# Design review: a minibinder for a schistosome dynein light chain

The starting design was a 93-residue minibinder with three helices, two of which lay, along with a long loop, against a largely helical face of dynein light chain from Schistosomatidae. All structures and binding outcomes here were computed, not measured.

Target sequence: MKHYDIVVEANELPTERKTTALTLCVHALDYYHTEKDVAMFMKKNFDKLYGPVWQCIVGHEFGMSITHDEKCFIYIHCGEVSLLLYRCT

Starting binder: SLSEEEMEKKVEERAKRMLERVKGIRSLESFKDMKKLLERLIRIYEENGPEDSDLLGLQGEDPEEDYEFGLKLTKEIKKRVDKKIKKLEAEQQ

Co-folded model of the target and the binder:
């Protein structure tokens, strides 16, 4: 993965949290070698920053149908990878 | 394990790379938000210590080294973000 062209497909996060998600996502994809580790990193950080229980799915192409808390959802493409991050209490 | 000199070089290289890679999402407002995030991460590192501090960590094999690297990296990224904010504010004149 050479360049990260980030495309925000859908977002309900407030601006500060959106910036957090994008910043951490770029770091995680550069640092970790598996999609599982990227997802774990994103979940751990959001749980610590904003309280549990966040969920994160990282993959290339997947369908989704989820329920999430208000303003607790973002779905992005970063290169070939799709990342879903949400919270549902 | 890394020497002090090797760690500082690796921290600087990673901070530069991360900031370069996020430039496509950068307004003055987003850099100010990044600064707030980085300040919060530094507080979390300092309050929690090595056992619970794998926020911007490395490989996860050595918690003490991962903690030291993560904290230094976060501080270095913040330093560069502060410079970027100052530059962007000057450009608004």
């Amino acid at each position: 993965m050479k360049h990260y062209d980030i495309v925000v497909e859908a977002n309900e996060l407030p601006t500060e949290r959106k910036t957090t998600a994008l910043t951490l996502c770029v770091h995680a994809l550069d640092y970790y070698h598996t999609e599982k580790d990227v997802a774990m990193f994103m979940k751990k950080n959001f749980d610590k920053l904003y309280g549990p229980v966040w969920q994160c799915i990282v993959g290339h192409e997947f369908g989704m149908s989820i329920t999430h808390d208000e303003k607790c959802f973002i779905y992005i493409h970063c290169g070939e990878v799709s990342l879903l991050l949400y919270r549902c209490t | 394990s890394l020497s002090e000199e090797e760690m500082e070089k690796k921290v600087e290289e990673r901070a530069k790379r991360m900031l370069e890679r996020v430039k496509g999402i950068r307004s003055l407002e987003s850099f100010k938000d990044m600064k707030k995030l980085l300040e919060r991460l530094i507080r979390i590192y300092e309050e929690n210590g090595p056992e619970d501090s794998d926020l911007l960590g490395l490989q996860g094999e050595d918690p003490e080294e991962d903690y030291e690297f993560g904290l230094k990296l976060t501080k270095e990224i913040k330093k560069r973000v502060d410079k970027k904010i100052k530059k962007l504010e000057a450009e608004q004149q």

On the binder's first helix, R17 and R21 formed salt bridges with target D30, while R14, M18 and the nearby V22 covered target T23, V26, H27 and Y31. On the second, D33, L37 and R40 met target E16, T19, T20, T23 and L49. In the long loop, D52 and D54 paired with target K48 and K44, and L55, L56 and L58 rested on target N45, K48, H27 and Y31.

Each design was made from the best one so far, called the parent, and compared with it. Replacements always refer to the binder.

## 1. D52E

With D52E introduced, the predicted affinity fell. Binder D52 had formed a salt bridge with target K48. Glutamate kept the charge on a longer side chain, but the complex could not be modelled reliably, suggesting that charge alone was not enough.

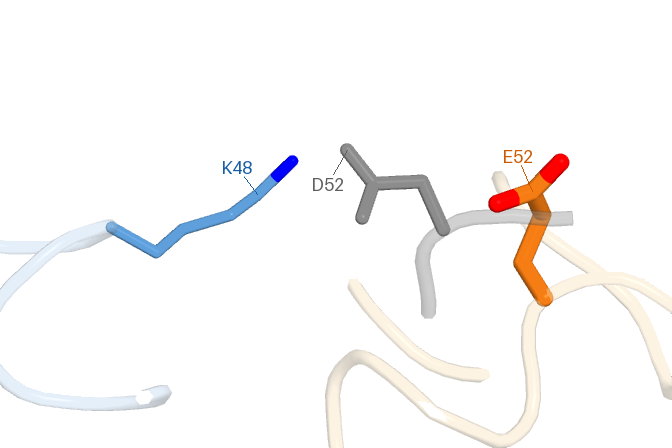
D52E beside target K48, with the old side chain in gray, the new one in orange and the target in blue. The close-ups each come from a single predicted structure, whose polar contacts are dashed; the text counts only contacts that most of the models share.

## 2. R21V/D52W/L56H

R21V/D52W/L56H made the binder stick less tightly in the prediction. It removed the charges paired with target D30 and K48 and the leucine against target H27. No dependable placement emerged, and the three effects could not be separated.

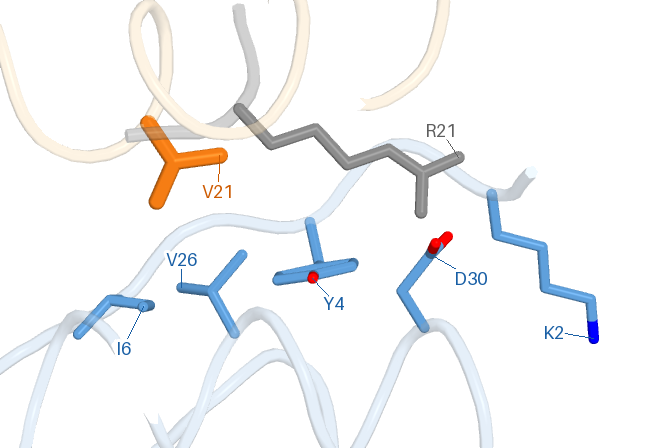
R21V with target Y4, V26 and D30.

## 3. R14M/L58G/D66N

Variant R14M/L58G/D66N behaved as an improved binder in the model and became the parent. M14 lay against target Y31 as the arginine had, while G58 traded side-chain packing for a backbone hydrogen bond to that tyrosine. N66, on the third helix, stayed out of steady contact.

Binder Q59 also gained contact with target Y31, binder L56 reached target F41, and binder R21 shifted from target Y4 to H3. Glycine may have let the loop settle closer, though no replacement was tested alone.

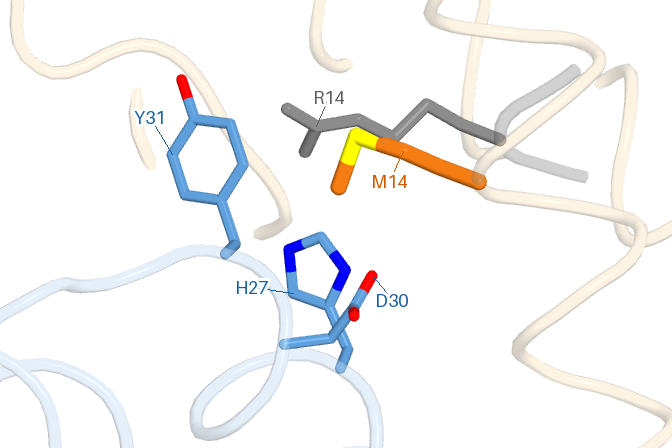
R14M with target H27, D30 and Y31.

## 4. M18L

Given M18L, the binder was expected to bind better, and the replacement was carried forward. This first-helix position kept its contact with target H27 and exchanged target T23 for V26. Leucine, branched and less flexible than methionine, probably fitted the nonpolar valine more snugly.

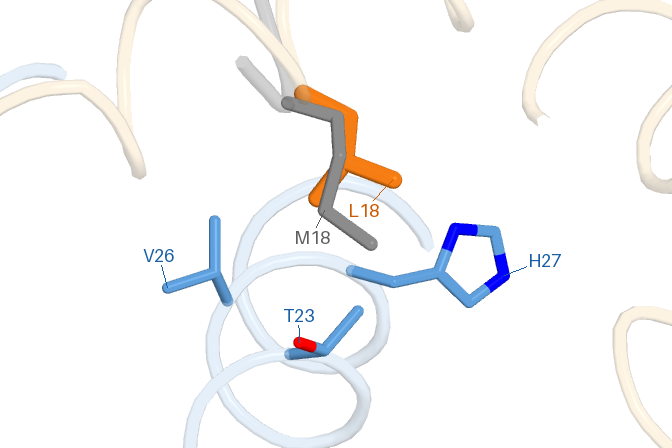
M18L with target T23, V26 and H27.

## 5. G57Y

With G57Y in the long loop, the computed affinity dropped. Where glycine had only grazed target Y31, tyrosine packed against it and formed a hydrogen bond, and the backbone of binder G58 bonded to target Y32. Binder R17, however, lost its packing on target D30. Added contacts in the loop did not amount to a better interface.

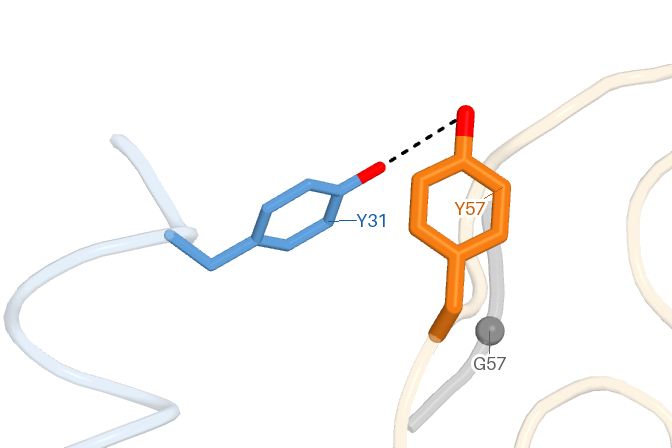
G57Y beside target Y31.

## 6. G58L/K84R

Put simply, G58L/K84R loosened the predicted hold on the target. The restored leucine again covered target Y31, and position 84 on the third helix remained outside the interface. Binder R17, L18 and V22 lost packing on target D30, H27 and V26, respectively, so bulk in the loop may have unseated the first helix.

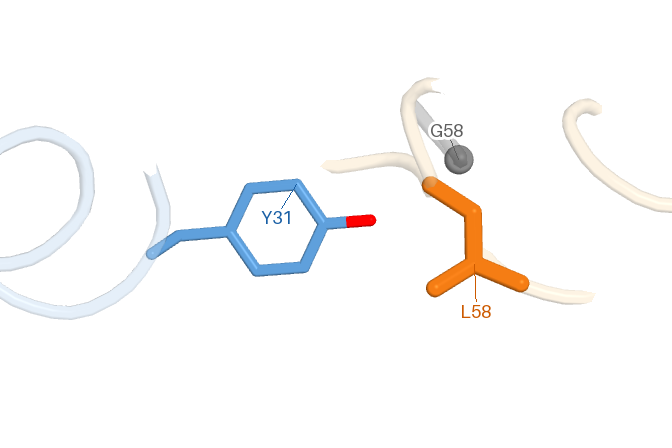
G58L beside target Y31.

## 7. D52Y

Variant D52Y was modelled as a severely compromised binder. In this parent D52 only brushed target K48, whereas tyrosine packed against it, so the contacts did not explain the loss. A short acidic residue may have suited both the loop's shape and the nearby positive charge.

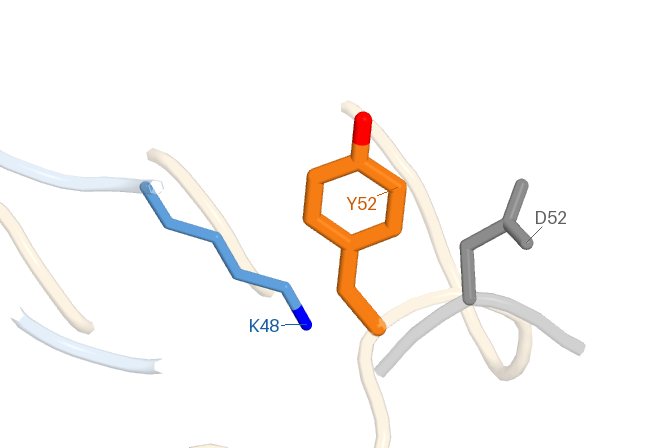
D52Y beside target K48.

## 8. R21I/V22W

Given R21I/V22W, the binder was predicted to bind far worse. Both original residues had touched target V26, and R21 had also bridged to target D30. The variant had no trustworthy placement; the lost charge and the much larger tryptophan were both plausible causes.

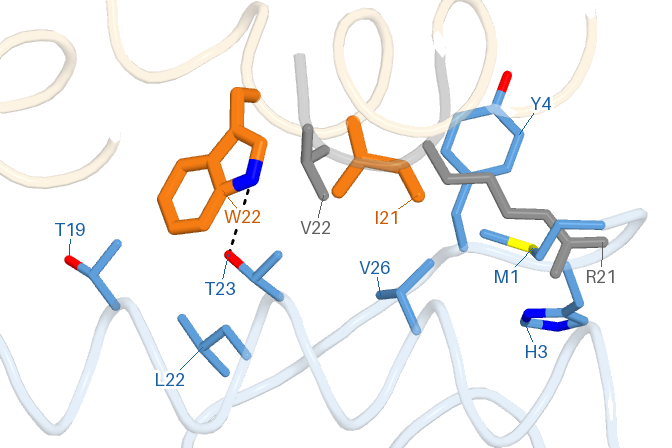
R21I/V22W with target H3, Y4, L22, T23 and V26.

## 9. V22Y/L41D

With V22Y/L41D introduced, the predicted affinity fell sharply. The binder sat differently: position 22 moved from target V26 to V8 and L22, and position 41, on the second helix, from target L49 to E16. Aspartate is a poor partner for leucine, which may have prompted the move, although the larger residue at 22 could also have done so.

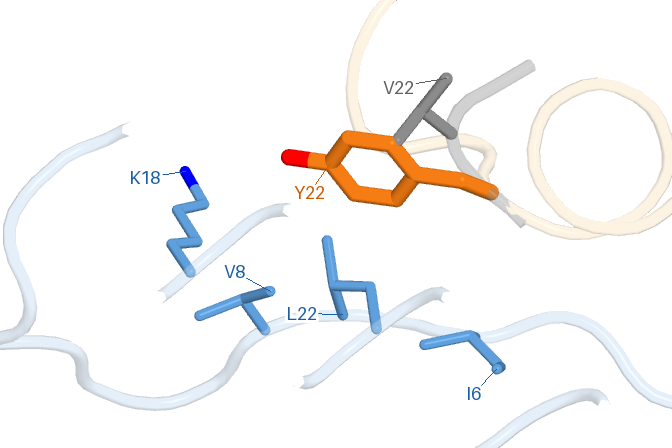
V22Y with target V8 and L22, the old binder laid onto the new pose.

## 10. L18F/D33S

L18F/D33S made the modelled binder stick much less tightly. In the parent, L18 had rested on target V26 and H27, and D33 on target E16 and T19. The new arrangement was too uncertain to read. Phenylalanine may have crowded its site, or serine may have covered too little.

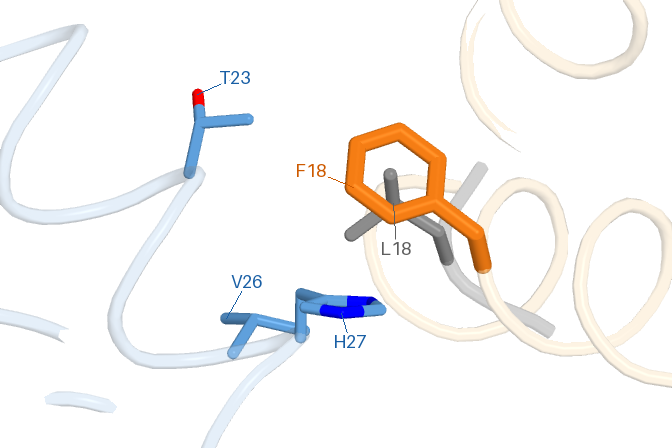
L18F with target T23, V26 and H27.

## 11. L55H

Variant L55H behaved as a much weaker binder in the prediction. The loop leucine had lain against target K48, and with histidine no convincing complex formed. A polar ring was probably a poor substitute beside the hydrocarbon stem of that lysine.

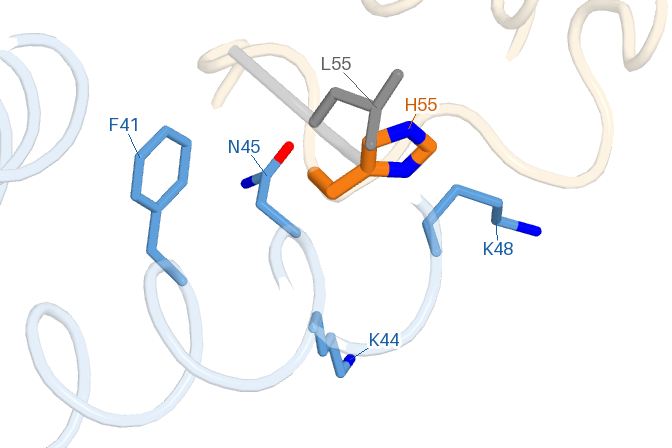
L55H with target F41, K44, N45 and K48.

## 12. R21K/D33N

Given R21K/D33N, the binder was expected to bind about as well as before, and the parent was retained. K21 preserved the packing on target V26 and D30 and the salt bridge to D30, while N33 still met target E16 and T19. Lysine thus appeared able to stand in for arginine, and the charge at 33 seemed dispensable.

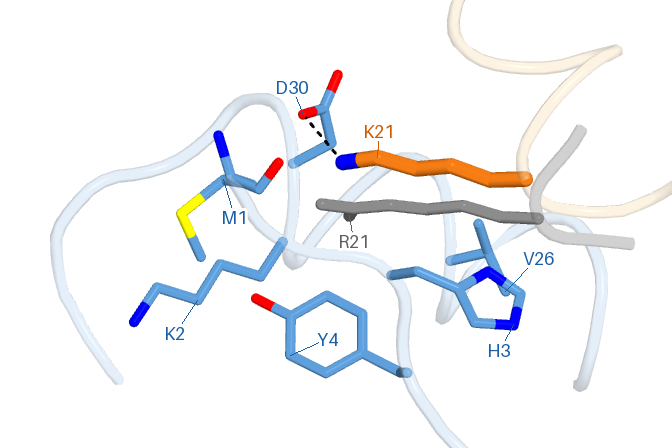
R21K with target H3, V26 and D30.

## 13. R21E/M34E/D54N

With R21E/M34E/D54N, the computed affinity dropped steeply. R21E put a like charge where target D30 had found a partner, D54N neutralized the partner of target K44, and M34E added an acid at a position that had skimmed target T19 and T23. The binder could not be placed with confidence, and mismatched charges were a likely reason.

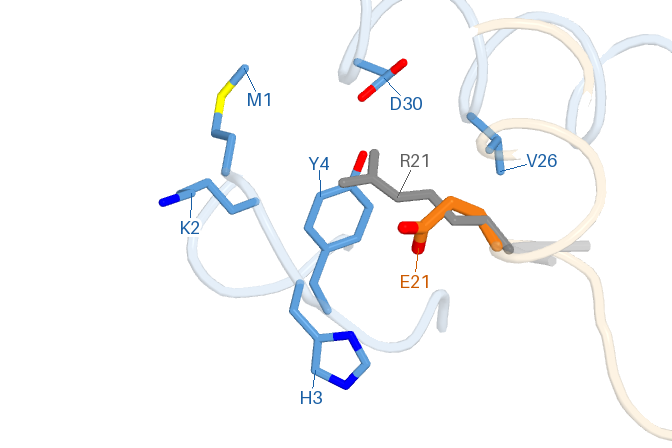
R21E with target H3, V26 and D30, the variant laid onto the parent's pose.

## 14. L18P/D33E/G57Y

L18P/D33E/G57Y greatly weakened the predicted grip. P18 lost target H27 and scarcely reached V26. E33 formed a hydrogen bond with target T19 but left E16, and Y57 packed on target Y31 and bonded through its backbone to Y32.

New contacts appeared elsewhere with target D5, T23 and Y32, but binder R21 lost packing on target D30, and binder L56 on target H27 and F41. Proline may have distorted the first helix, and G57Y had already been unfavorable alone.

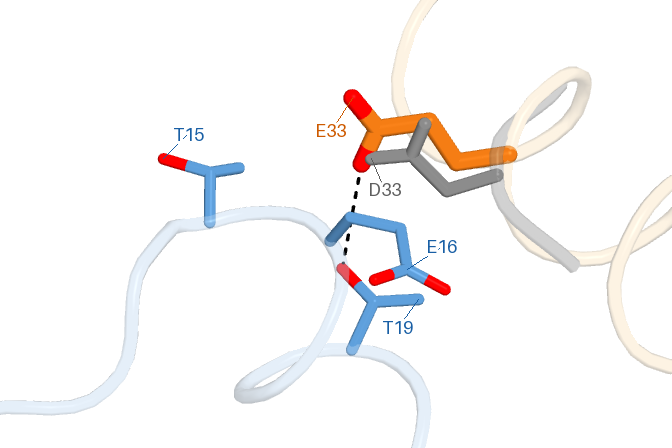
D33E with target T15, E16 and T19.

## 15. L18I/G58Y/L73F

Variant L18I/G58Y/L73F was modelled as a compromised binder. I18 kept target H27 but lost V26, Y58 hardly engaged target Y31, and F73 on the third helix firmed up a marginal contact with target H27. Binder R17 and F69 lost packing on target D30 and Y31, respectively. These losses apparently outweighed the gain.

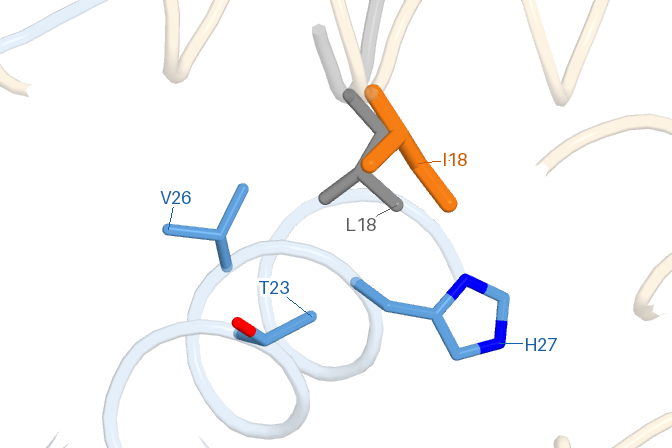
L18I with target T23, V26 and H27.

## 16. L41F/L56M

Given L41F/L56M, the binder was predicted to bind far better, and this design became the parent. Binder F41 kept the contact with target L49 and extended to L24. M56 stayed on target H27 and added a backbone hydrogen bond to it, while giving up the target's own F41. The aromatic ring plausibly filled out a hydrophobic patch, but either replacement could have supplied the gain.

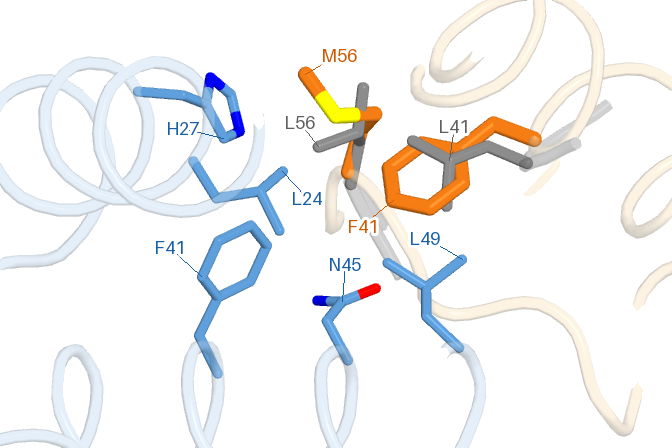
L41F/L56M with target L24, H27, F41 and L49.

## 17. K23H

With K23H introduced, the predicted affinity held steady, and the parent was kept. The lysine, in the loop after the first helix, had made no lasting contact, and histidine only grazed target D5. The position seemed peripheral.

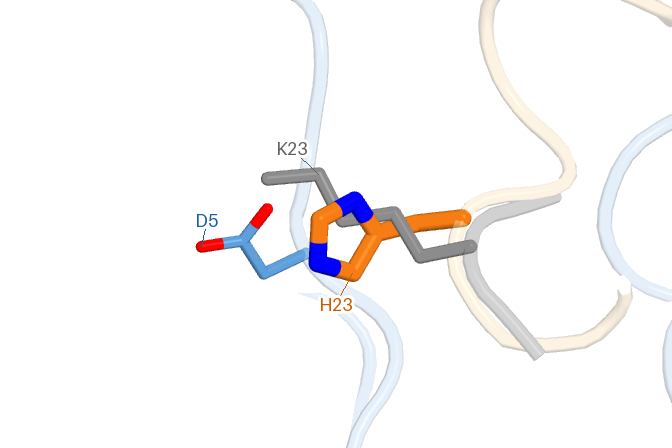
K23H beside target D5.

## 18. F41M/L55K

F41M/L55K made the binder stick far less tightly in the model. Binder F41 had spanned target L24 and L49, while L55 had packed on target K48 and bonded through its backbone to N45. No reliable complex was obtained. Losing the ring and bringing a positive charge near target K44 and K48 may both have hurt.

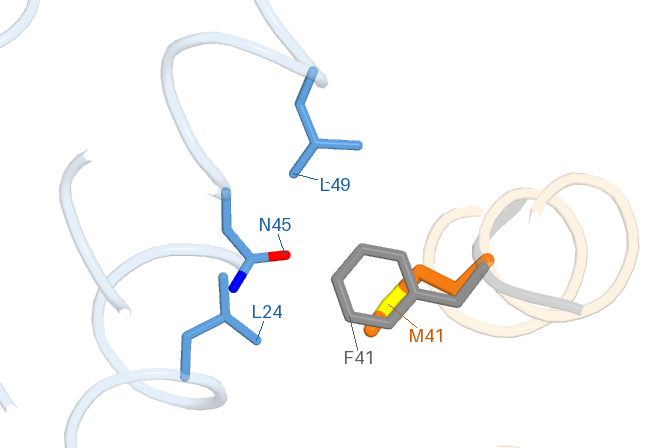
F41M with target L24, N45 and L49, the variant laid onto the parent's pose.

## The best design and what the target favored

Design 16 was the best overall, carrying R14M/M18L/L41F/L56M/L58G/D66N. Its interface was modelled with confidence, and its predicted binding was far better than at the start.

Final binder: SLSEEEMEKKVEEMAKRLLERVKGIRSLESFKDMKKLLERFIRIYEENGPEDSDLMGGQGEDPEENYEFGLKLTKEIKKRVDKKIKKLEAEQQ

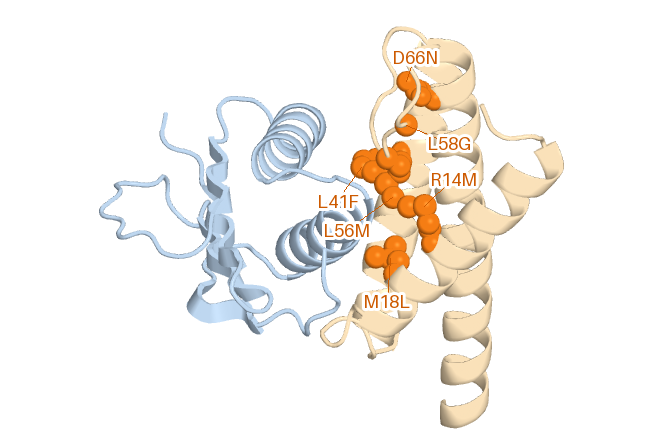
The final complex, with the target in pale blue, the binder in pale orange and side chains that differ from the start as orange spheres.

The predictions favored a closely fitted nonpolar center: leucine at binder position 18 against target V26 and H27, valine at 22 beside it, and binder L37 and F41 over target L24 and L49. Around it they favored complementary charges, with binder R17 and arginine or lysine at 21 facing target D30, and binder D54 facing target K44. In the long loop, the preferred combination was aspartate at 52, leucine at 55, methionine at 56 and glycines at 57 and 58, with backbone hydrogen bonds to target N45, H27 and Y31. Support for the choices at 22, 41, 54, 56 and 58 came only from combined replacements, and 17 and 37 were never varied.

Binder positions 23 and 33 tolerated histidine and asparagine, respectively. The predictions went against designs that removed the positive charge at 21, enlarged 22, 52, 57 or 58, replaced the leucine at 18, or put a polar or charged side chain at 41 or 55, even when new contacts appeared.